# A nanobody against an EthD domain-containing protein

A helical phenylalanine sat at the centre of the modelled binding site on the target, an EthD domain-containing protein. Nothing was measured: all structures and outcomes here came from computational prediction.

Target sequence: MTESQPKREALLALTNPVEGKDAEFKEWYWGTHIPEILALPGFVAARRYRAADSAPDGPHRYTTIYEVEGSATEALDRLFTAGLGMSDTLDLTTLVMIPLVAEG

Starting nanobody (VHH): QVQLQESGGGLVQPGGSLRLSCAASGSFLGIGFRGWYRQAPGKQREQVATIYKGGTTEYADSVKGRFTISRDNAKNTVYLQMNSLKPEDTAVYYCNAFLKGLDGIYRTSWGQGTQVTVSS

In silico complex, binder last:
Amino acid sequence: MTESQPKREALLALTNPVEGKDAEFKEWYWGTHIPEILALPGFVAARRYRAADSAPDGPHRYTTIYEVEGSATEALDRLFTAGLGMSDTLDLTTLVMIPLVAEG
Amino acid sequence: QVQLQESGGGLVQPGGSLRLSCAASGSFLGIGFRGWYRQAPGKQREQVATIYKGGTTEYADSVKGRFTISRDNAKNTVYLQMNSLKPEDTAVYYCNAFLKGLDGIYRTSWGQGTQVTVSS
């Protein structure tokens, strides 16, 4: 007998604002972009993090973990297909996105 | 390992046109978006145009109505048609692609750039 539970997947978004645009980036990302993403099928929640003061030189200042119902890979495909605009305050040169599955 | 190669740059007179191409080669599992950036001497690199996986396009205000981004997915190539060129369009133009590598991670890849000079 399998005792498996439905597992949520996640999407890790590692971001930096363009230098000098931290406030504008947060206003857009938290106020516009995340809500637009959460309206897409499969995106359930977003948890927002910034680099801890104890780790000031890490490669990314802001991380968002999206909780995804169903496949994170398919959810990410829907995100790219929707063509949600990106602010010029997001530094595309350092952007990283990683799909994750639950390990428990 | 993805390589992006730009071509089509050169010297052109004001009011002229150029078409840039960027071919992607190597191993990758998917494309989220592709686009063009430019950097003029003494200025920060700026986004010029983006085309998303679904075909939606986005342009900087300074180029709207003059530049058109397009793609040929069979050739993994993105294009930038630049019309009505102005001296302020002089820059090194870089293509980028946000790609899913074989490790499953999406990252930005960049070309080496192609020079566009609108004659002074």
């Amino acid at each position: 007998m399998t005792e498996s539970q439905p597992k949520r997947e996640a999407l890790l978004a590692l971001t930096n604002p363009v230098e000098g645009k931290d406030a504008e980036f947060k206003e857009w990302y938290w106020g516009t972009h995340i809500p637009e993403i959460l309206a897409l099928p499969g995106f359930v929640a977003a948890r927002r993090y910034r680099a801890a003061d104890s780790a000031p030189d890490g490669p990314h200042r802001y991380t968002t973990i999206y909780e995804v119902e169903g496949s994170a890979t398919e959810a990410l495909d829907r995100l790219f297909t929707a063509g949600l605009g990106m602010s010029d305050t997001l530094d595309l040169t350092t952007l990283v996105m990683i799909p994750l599955v639950a390990e428990g | 390992q993805v390589q992006l190669q730009e071509s089509g740059g050169g010297l052109v007179q004001p009011g002229g046109s150029l078409r840039l191409s960027c071919a992607a080669s190597g191993s990758f599992l998917g494309i989220g978006f592709r686009g063009w950036y430019r950097q003029a001497p003494g200025k920060q690199r700026e986004q010029v145009a983006t085309i998303y996986k679904g075909g939606t396009t986005e342009y900087a205000d300074s180029v709207k109505g003059r530049f058109t981004i397009s793609r040929d997915n069979a050739k993994n190539t993105v294009y930038l048609q630049m019309n009505s060129l102005k001296p302020e369009d002089t820059a090194v133009y870089y293509c980028n692609a946000f790609l899913k590598g074989l490790d499953g991670i999406y990252r930005t890849s960049w070309g080496q750039g192609t020079q566009v000079t609108v004659s002074s």

Residues were numbered sequentially along each chain, not by an antibody scheme. Initially that phenylalanine, Phe80, was surrounded by the binder's Phe33 in CDR1, Lys53 in CDR2 and Phe98 in CDR3. Lys53 also formed a salt bridge with target Asp77, while CDR3 paired its backbone with a target strand at Met97. Each round altered the incumbent, the best design up to that point.

## The aromatic cluster around target Phe80

Round 1 changed the binder's phenylalanine 33 to tyrosine and lysine 100 to arginine. Phe33 had rested against target Phe80, Leu92 and Leu95, while Lys100 in CDR3 grazed Thr73. Predicted binding improved over the starting design, and both substitutions were kept. Tyr33 packed only against Phe80 in this model, and Arg100 remained peripheral. These contacts did not explain the gain, and neither substitution could be credited alone.

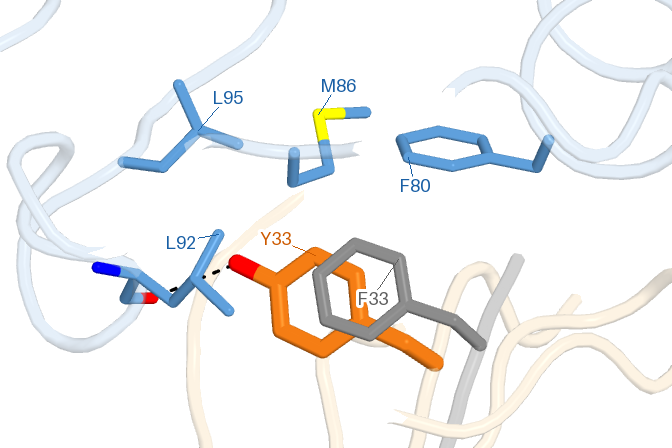
Phenylalanine 33 to tyrosine, with the old side chain gray, the new one orange, and target Phe80, Met86, Leu92 and Leu95 blue. The close-ups each come from a single predicted structure, whose polar contacts are dashed; some don't hold up in repeat predictions, and the text doesn't count them.

Round 2 changed CDR2's tyrosine 52 to phenylalanine. The tyrosine had leaned on Met86 in a target loop. The variant was predicted to be better able to bind, and became the incumbent. Phe52 touched target Phe80 as well as Met86, suggesting that the ring suited this nonpolar patch better without its hydroxyl.

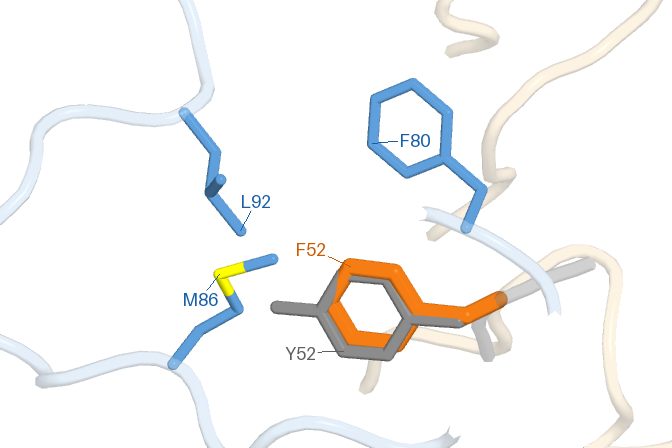
Tyrosine 52 to phenylalanine, beside target Phe80, Met86 and Leu92.

## The target's Met97 strand and Met86 loop

Round 3 changed CDR3's tyrosine 106 to arginine. Tyr106 had covered target Leu76 and Met97 and shared a backbone hydrogen bond with the latter. Expected affinity fell sharply, so the incumbent stayed. Arg106 kept Leu76 and the backbone bond but stopped packing against Met97. Both it and binder Arg100 formed salt bridges with target Asp77, while Lys53 lost its hold on Asp77 and Phe80. The added charge may have disrupted an existing pairing by competing for the same acid.

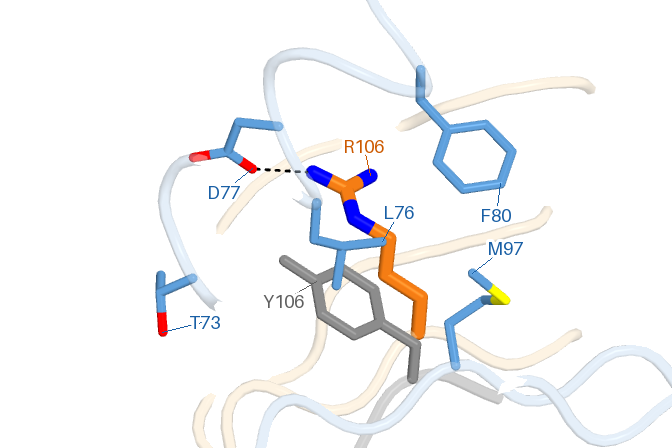
Tyrosine 106 to arginine, with target Leu76, Asp77, Phe80 and Met97.

Round 4 changed glutamate 58 to glutamine in CDR2 and glycine 104 to histidine in CDR3. Glu58 had touched target Met86 and hydrogen-bonded to its backbone, while Gly104 skimmed Pro99. The prediction was near parity in affinity, and neither was adopted. Gln58 retained only the hydrogen bond, His104 brushed target Met97 and Pro99, and binder Thr50 met target Leu92. Both positions seemed tolerant.

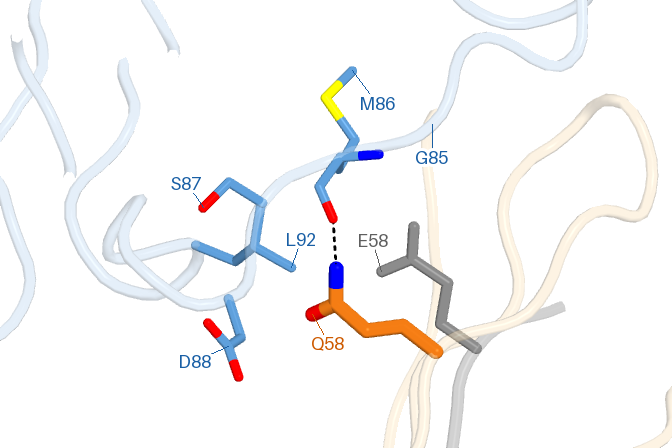
Glutamate 58 to glutamine, near target Met86, Asp88 and Leu92.

Round 5 changed tyrosine 106 to asparagine, removing the binder's ring from target Leu76 and Met97. The modelled hold was about as tight as before, and tyrosine stayed. Asn106 preserved that packing and the backbone pairing and added a hydrogen bond to Met97's backbone, while binder Arg100 left target Thr73. A ring was apparently dispensable if those contacts survived.

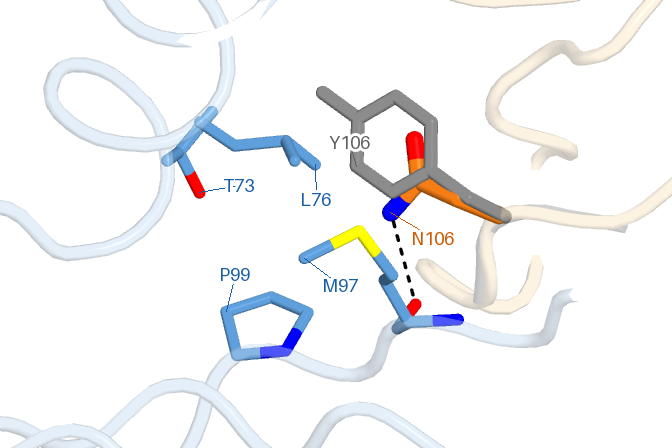
Tyrosine 106 to asparagine, with target Thr73, Leu76, Met97 and Pro99.

Round 6 changed CDR2's glycine 54 to serine and CDR3's tyrosine 106 to histidine. Gly54 had made a backbone hydrogen bond with target Phe80, and Tyr106 lay on Leu76 and Met97. The variant was predicted to bind worse and was dropped. Both backbone bonds survived, but His106 lost its packing against Met97. Binder Ser54 and Lys53 reached target Thr81, while Lys53 stopped packing against Asp77 and Glu58 left Met86. Either substitution could have been responsible.

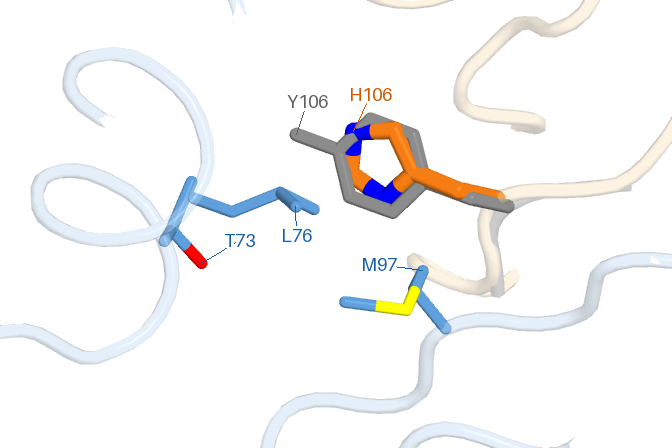
Tyrosine 106 to histidine, beside target Thr73, Leu76 and Met97.

## The target helix and neighbouring strand

Round 7 changed CDR1's glycine 32 to glutamine. The glycine had scarcely reached target Phe80. Computed binding improved greatly, making this the incumbent. Gln32 lay against target Leu76 and Phe80, a helical turn apart, and probably filled space that glycine had left empty. Binder Phe52 also gained contact with target Leu92, and Lys53 formed a backbone hydrogen bond with Phe80.

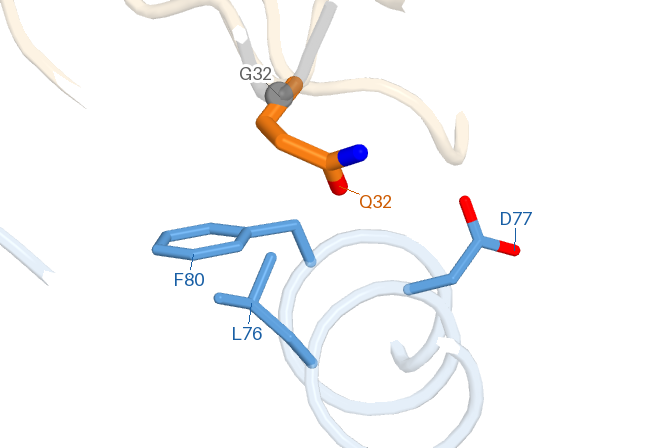
Glycine 32 to glutamine, with target Leu76, Asp77 and Phe80.

Round 8 changed glycine 54 to valine and CDR3's isoleucine 105 to phenylalanine. Gly54 had bonded to target Phe80's backbone, and Ile105 had touched Ile98. The binder was predicted to be much less able to bind, and both were discarded. Phe105 still met Ile98. Val54 exchanged the backbone bond for contact with target Thr81, and neighbouring Lys53 lost its salt bridge and backbone bond. That pointed to a disturbed CDR2, although valine was not tested alone.

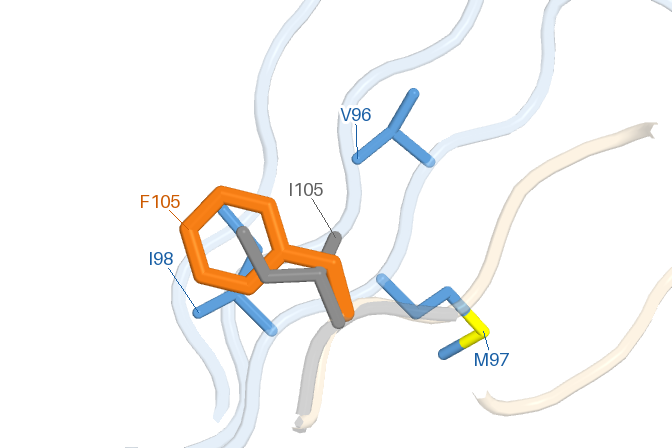
Isoleucine 105 to phenylalanine, alongside target Val96, Met97 and Ile98.

Round 9 changed tyrosine 106 to methionine and arginine 107 to tyrosine in CDR3. Tyr106 had contacted target Leu76, Met97 and Pro99, while Arg107 brushed Leu95 and Val96. The variant was expected to lose substantial affinity, and the incumbent stood. Met106 gave up only Pro99, Tyr107 grazed Leu95, and binder Lys53 lost its backbone bond to target Phe80. Such modest shifts did not explain so large a drop.

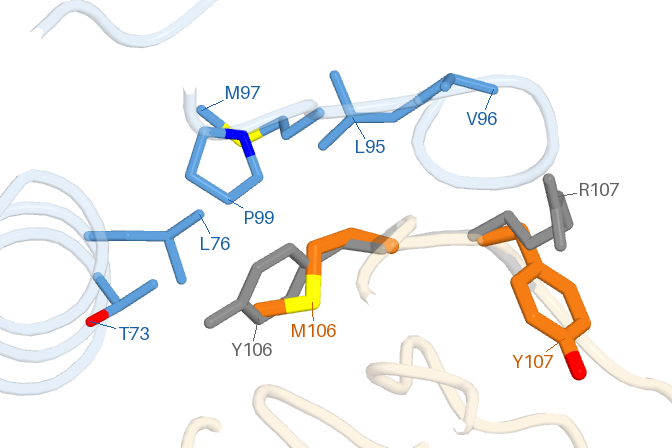
Tyrosine 106 to methionine and arginine 107 to tyrosine, with target Leu76, Leu95, Val96, Met97 and Pro99.

Round 10 changed CDR3's glycine 104 to arginine and threonine 108 to proline. Gly104 had skimmed target Pro99, while Thr108 touched Thr93 and hydrogen-bonded to its backbone. The result was a predicted affinity loss, and neither was kept. Arg104 stayed marginal, and Pro108 touched target Thr93 and Thr94 without the bond. Proline's inability to donate a hydrogen bond was a plausible cause, though arginine may have contributed.

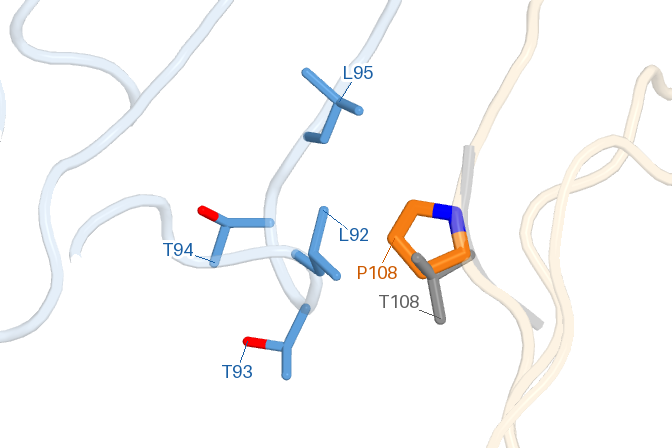
Threonine 108 to proline, near target Leu92, Thr93, Thr94 and Leu95.

## CDR1 and CDR2 across the helix and loops

Round 11 changed the binder's glycine 54 to threonine and arginine 107 to glutamate. Gly54 had bonded to target Phe80, and Arg107 had lightly touched Leu95 and Val96. The modelled hold became far looser, and the incumbent stayed. Both new residues made only glancing contact. Binder positions 53 and 54 lost their backbone bonds to Phe80, and Gln32 left target Leu76. A branched side chain may have distorted CDR2, but the charge reversal could also have mattered.

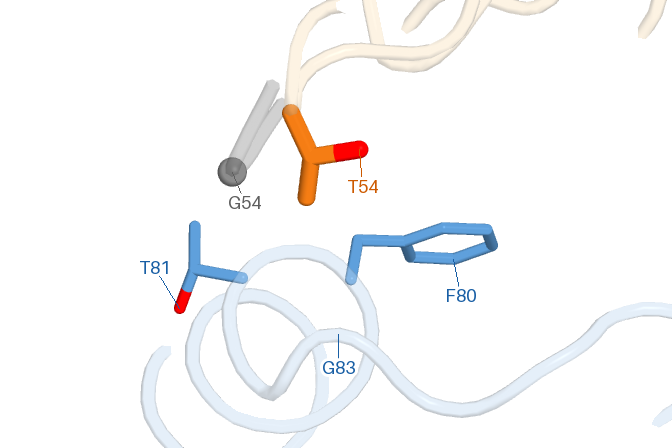
Glycine 54 to threonine, beside target Phe80, Thr81 and Gly83.

Round 12 changed CDR2's phenylalanine 52 to leucine and glutamate 58 to valine. Both had touched target Met86, with Phe52 also reaching Leu92. The variant was predicted to bind about equally and was not adopted. Leu52 met target Phe80 and Met86, and Val58 met Met86 and Asp88. New hydrogen bonds from binder Gln32 to Asp77 and Thr56 to Leu84 may have offset those lost at binder positions 53 and 58. Leucine seemed an adequate nonpolar replacement in this combination.

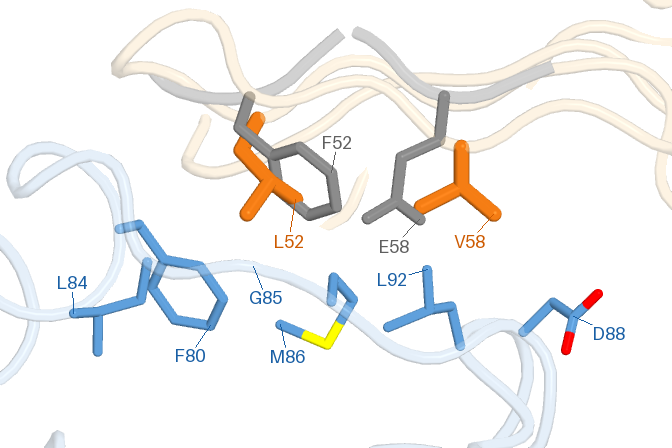
Phenylalanine 52 to leucine and glutamate 58 to valine, with target Phe80, Met86, Asp88 and Leu92.

Round 13 changed CDR1's tyrosine 33 to glycine. In the incumbent, Tyr33 lay against target Phe80, Leu92 and Leu95 and hydrogen-bonded to Leu92's backbone. Predicted binding deteriorated severely, so tyrosine remained. Gly33 made no stable contact, binder Phe52 left Leu92, and binder Lys53 and Thr108 lost hydrogen bonds. Removing the ring probably hollowed out the interface's core.

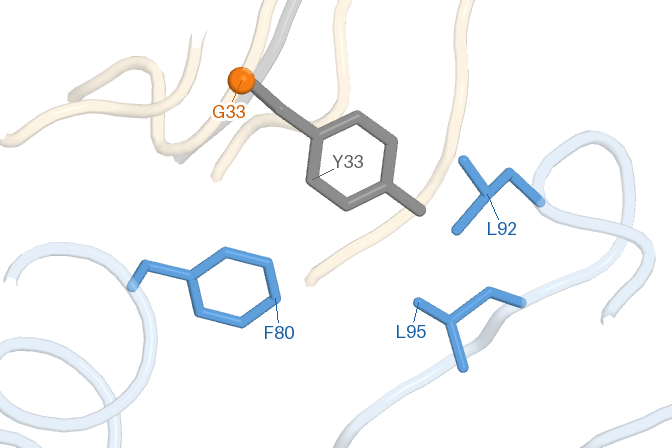
Tyrosine 33 to glycine, with target Phe80, Leu92 and Leu95.

Round 14 changed the binder's glutamate 58 to tyrosine, replacing a residue that had touched and hydrogen-bonded to target Met86. The variant was predicted to be about as able to bind, and the incumbent stayed. Tyr58 rested on target Asp88 instead, suggesting that this position's link to Met86 was replaceable.

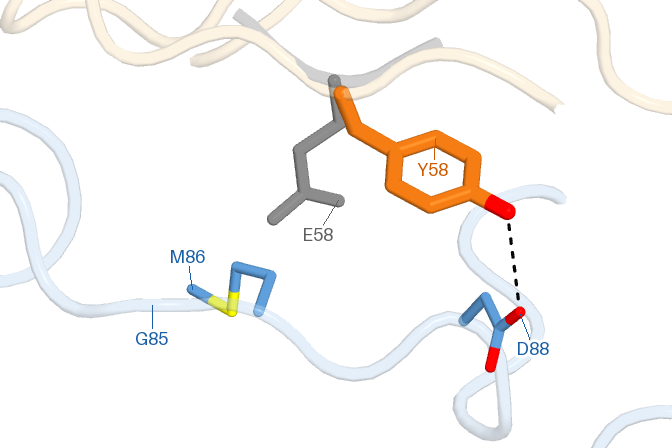
Glutamate 58 to tyrosine, near target Gly85, Met86 and Asp88.

Round 15 changed glycine 54 to lysine, where the binder's backbone had bonded to target Phe80. Expected affinity dropped steeply, and glycine was retained. Lys54 touched target Thr81 and Gly83, but both it and Lys53 lacked the backbone bonds to Phe80. This lone substitution suggested that glycine's small size or backbone freedom let CDR2 fit closely against the helix end.

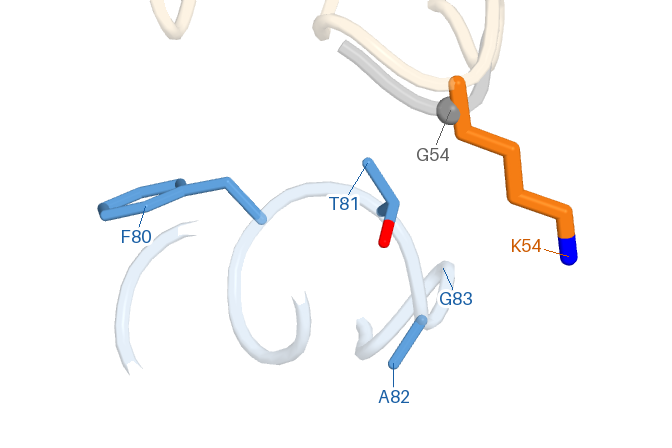
Glycine 54 to lysine, beside target Phe80, Thr81, Ala82 and Gly83.

Round 16 changed glutamate 58 to serine, shortening the binder side chain that had reached target Met86. Predicted affinity stayed near parity, and the incumbent was unchanged. Ser58 had no lasting target contact, implying that Glu58's interactions added little overall.

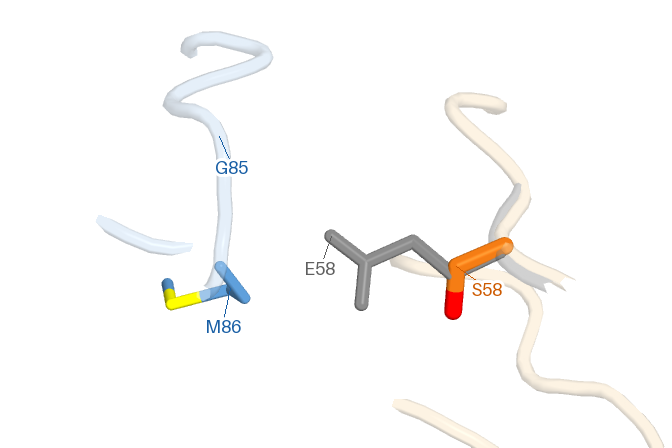
Glutamate 58 to serine, with target Gly85 and Met86.

## The whole interface

The best design came from round 7. It carried glycine 32 to glutamine, phenylalanine 33 to tyrosine, tyrosine 52 to phenylalanine and lysine 100 to arginine. It was predicted to bind far better than the start, with a confidently modelled interface.

Final sequence: QVQLQESGGGLVQPGGSLRLSCAASGSFLGIQYRGWYRQAPGKQREQVATIFKGGTTEYADSVKGRFTISRDNAKNTVYLQMNSLKPEDTAVYYCNAFLRGLDGIYRTSWGQGTQVTVSS

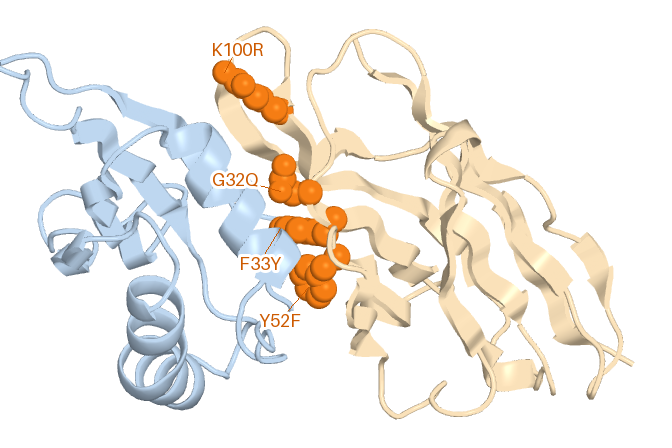
The final complex, with the target pale blue, the binder pale orange and side chains that differ from the start as orange spheres.

The predictions favored a binder that enclosed target Phe80 and covered the nonpolar surface around it. That meant glutamine rather than glycine at binder position 32, an aromatic ring at 33, and a nonpolar side chain at 52. They also favored keeping Lys53 paired with target Asp77, and Gly54 against the helix end. Binder Phe98 and Trp110 contributed packing but were never varied.

Along the target strand, the predictions favored tyrosine or asparagine at binder position 106, packed against Leu76 and Met97, and probably a hydrogen-bond donor at 108. Position 58 accepted varied side chains without benefit. The clearest things to avoid were glycine at 33, arginine at 106 and lysine at 54. Every other replacement of Gly54 also fared worse, as did proline at 108 and replacements of Arg107, though each came with a second substitution.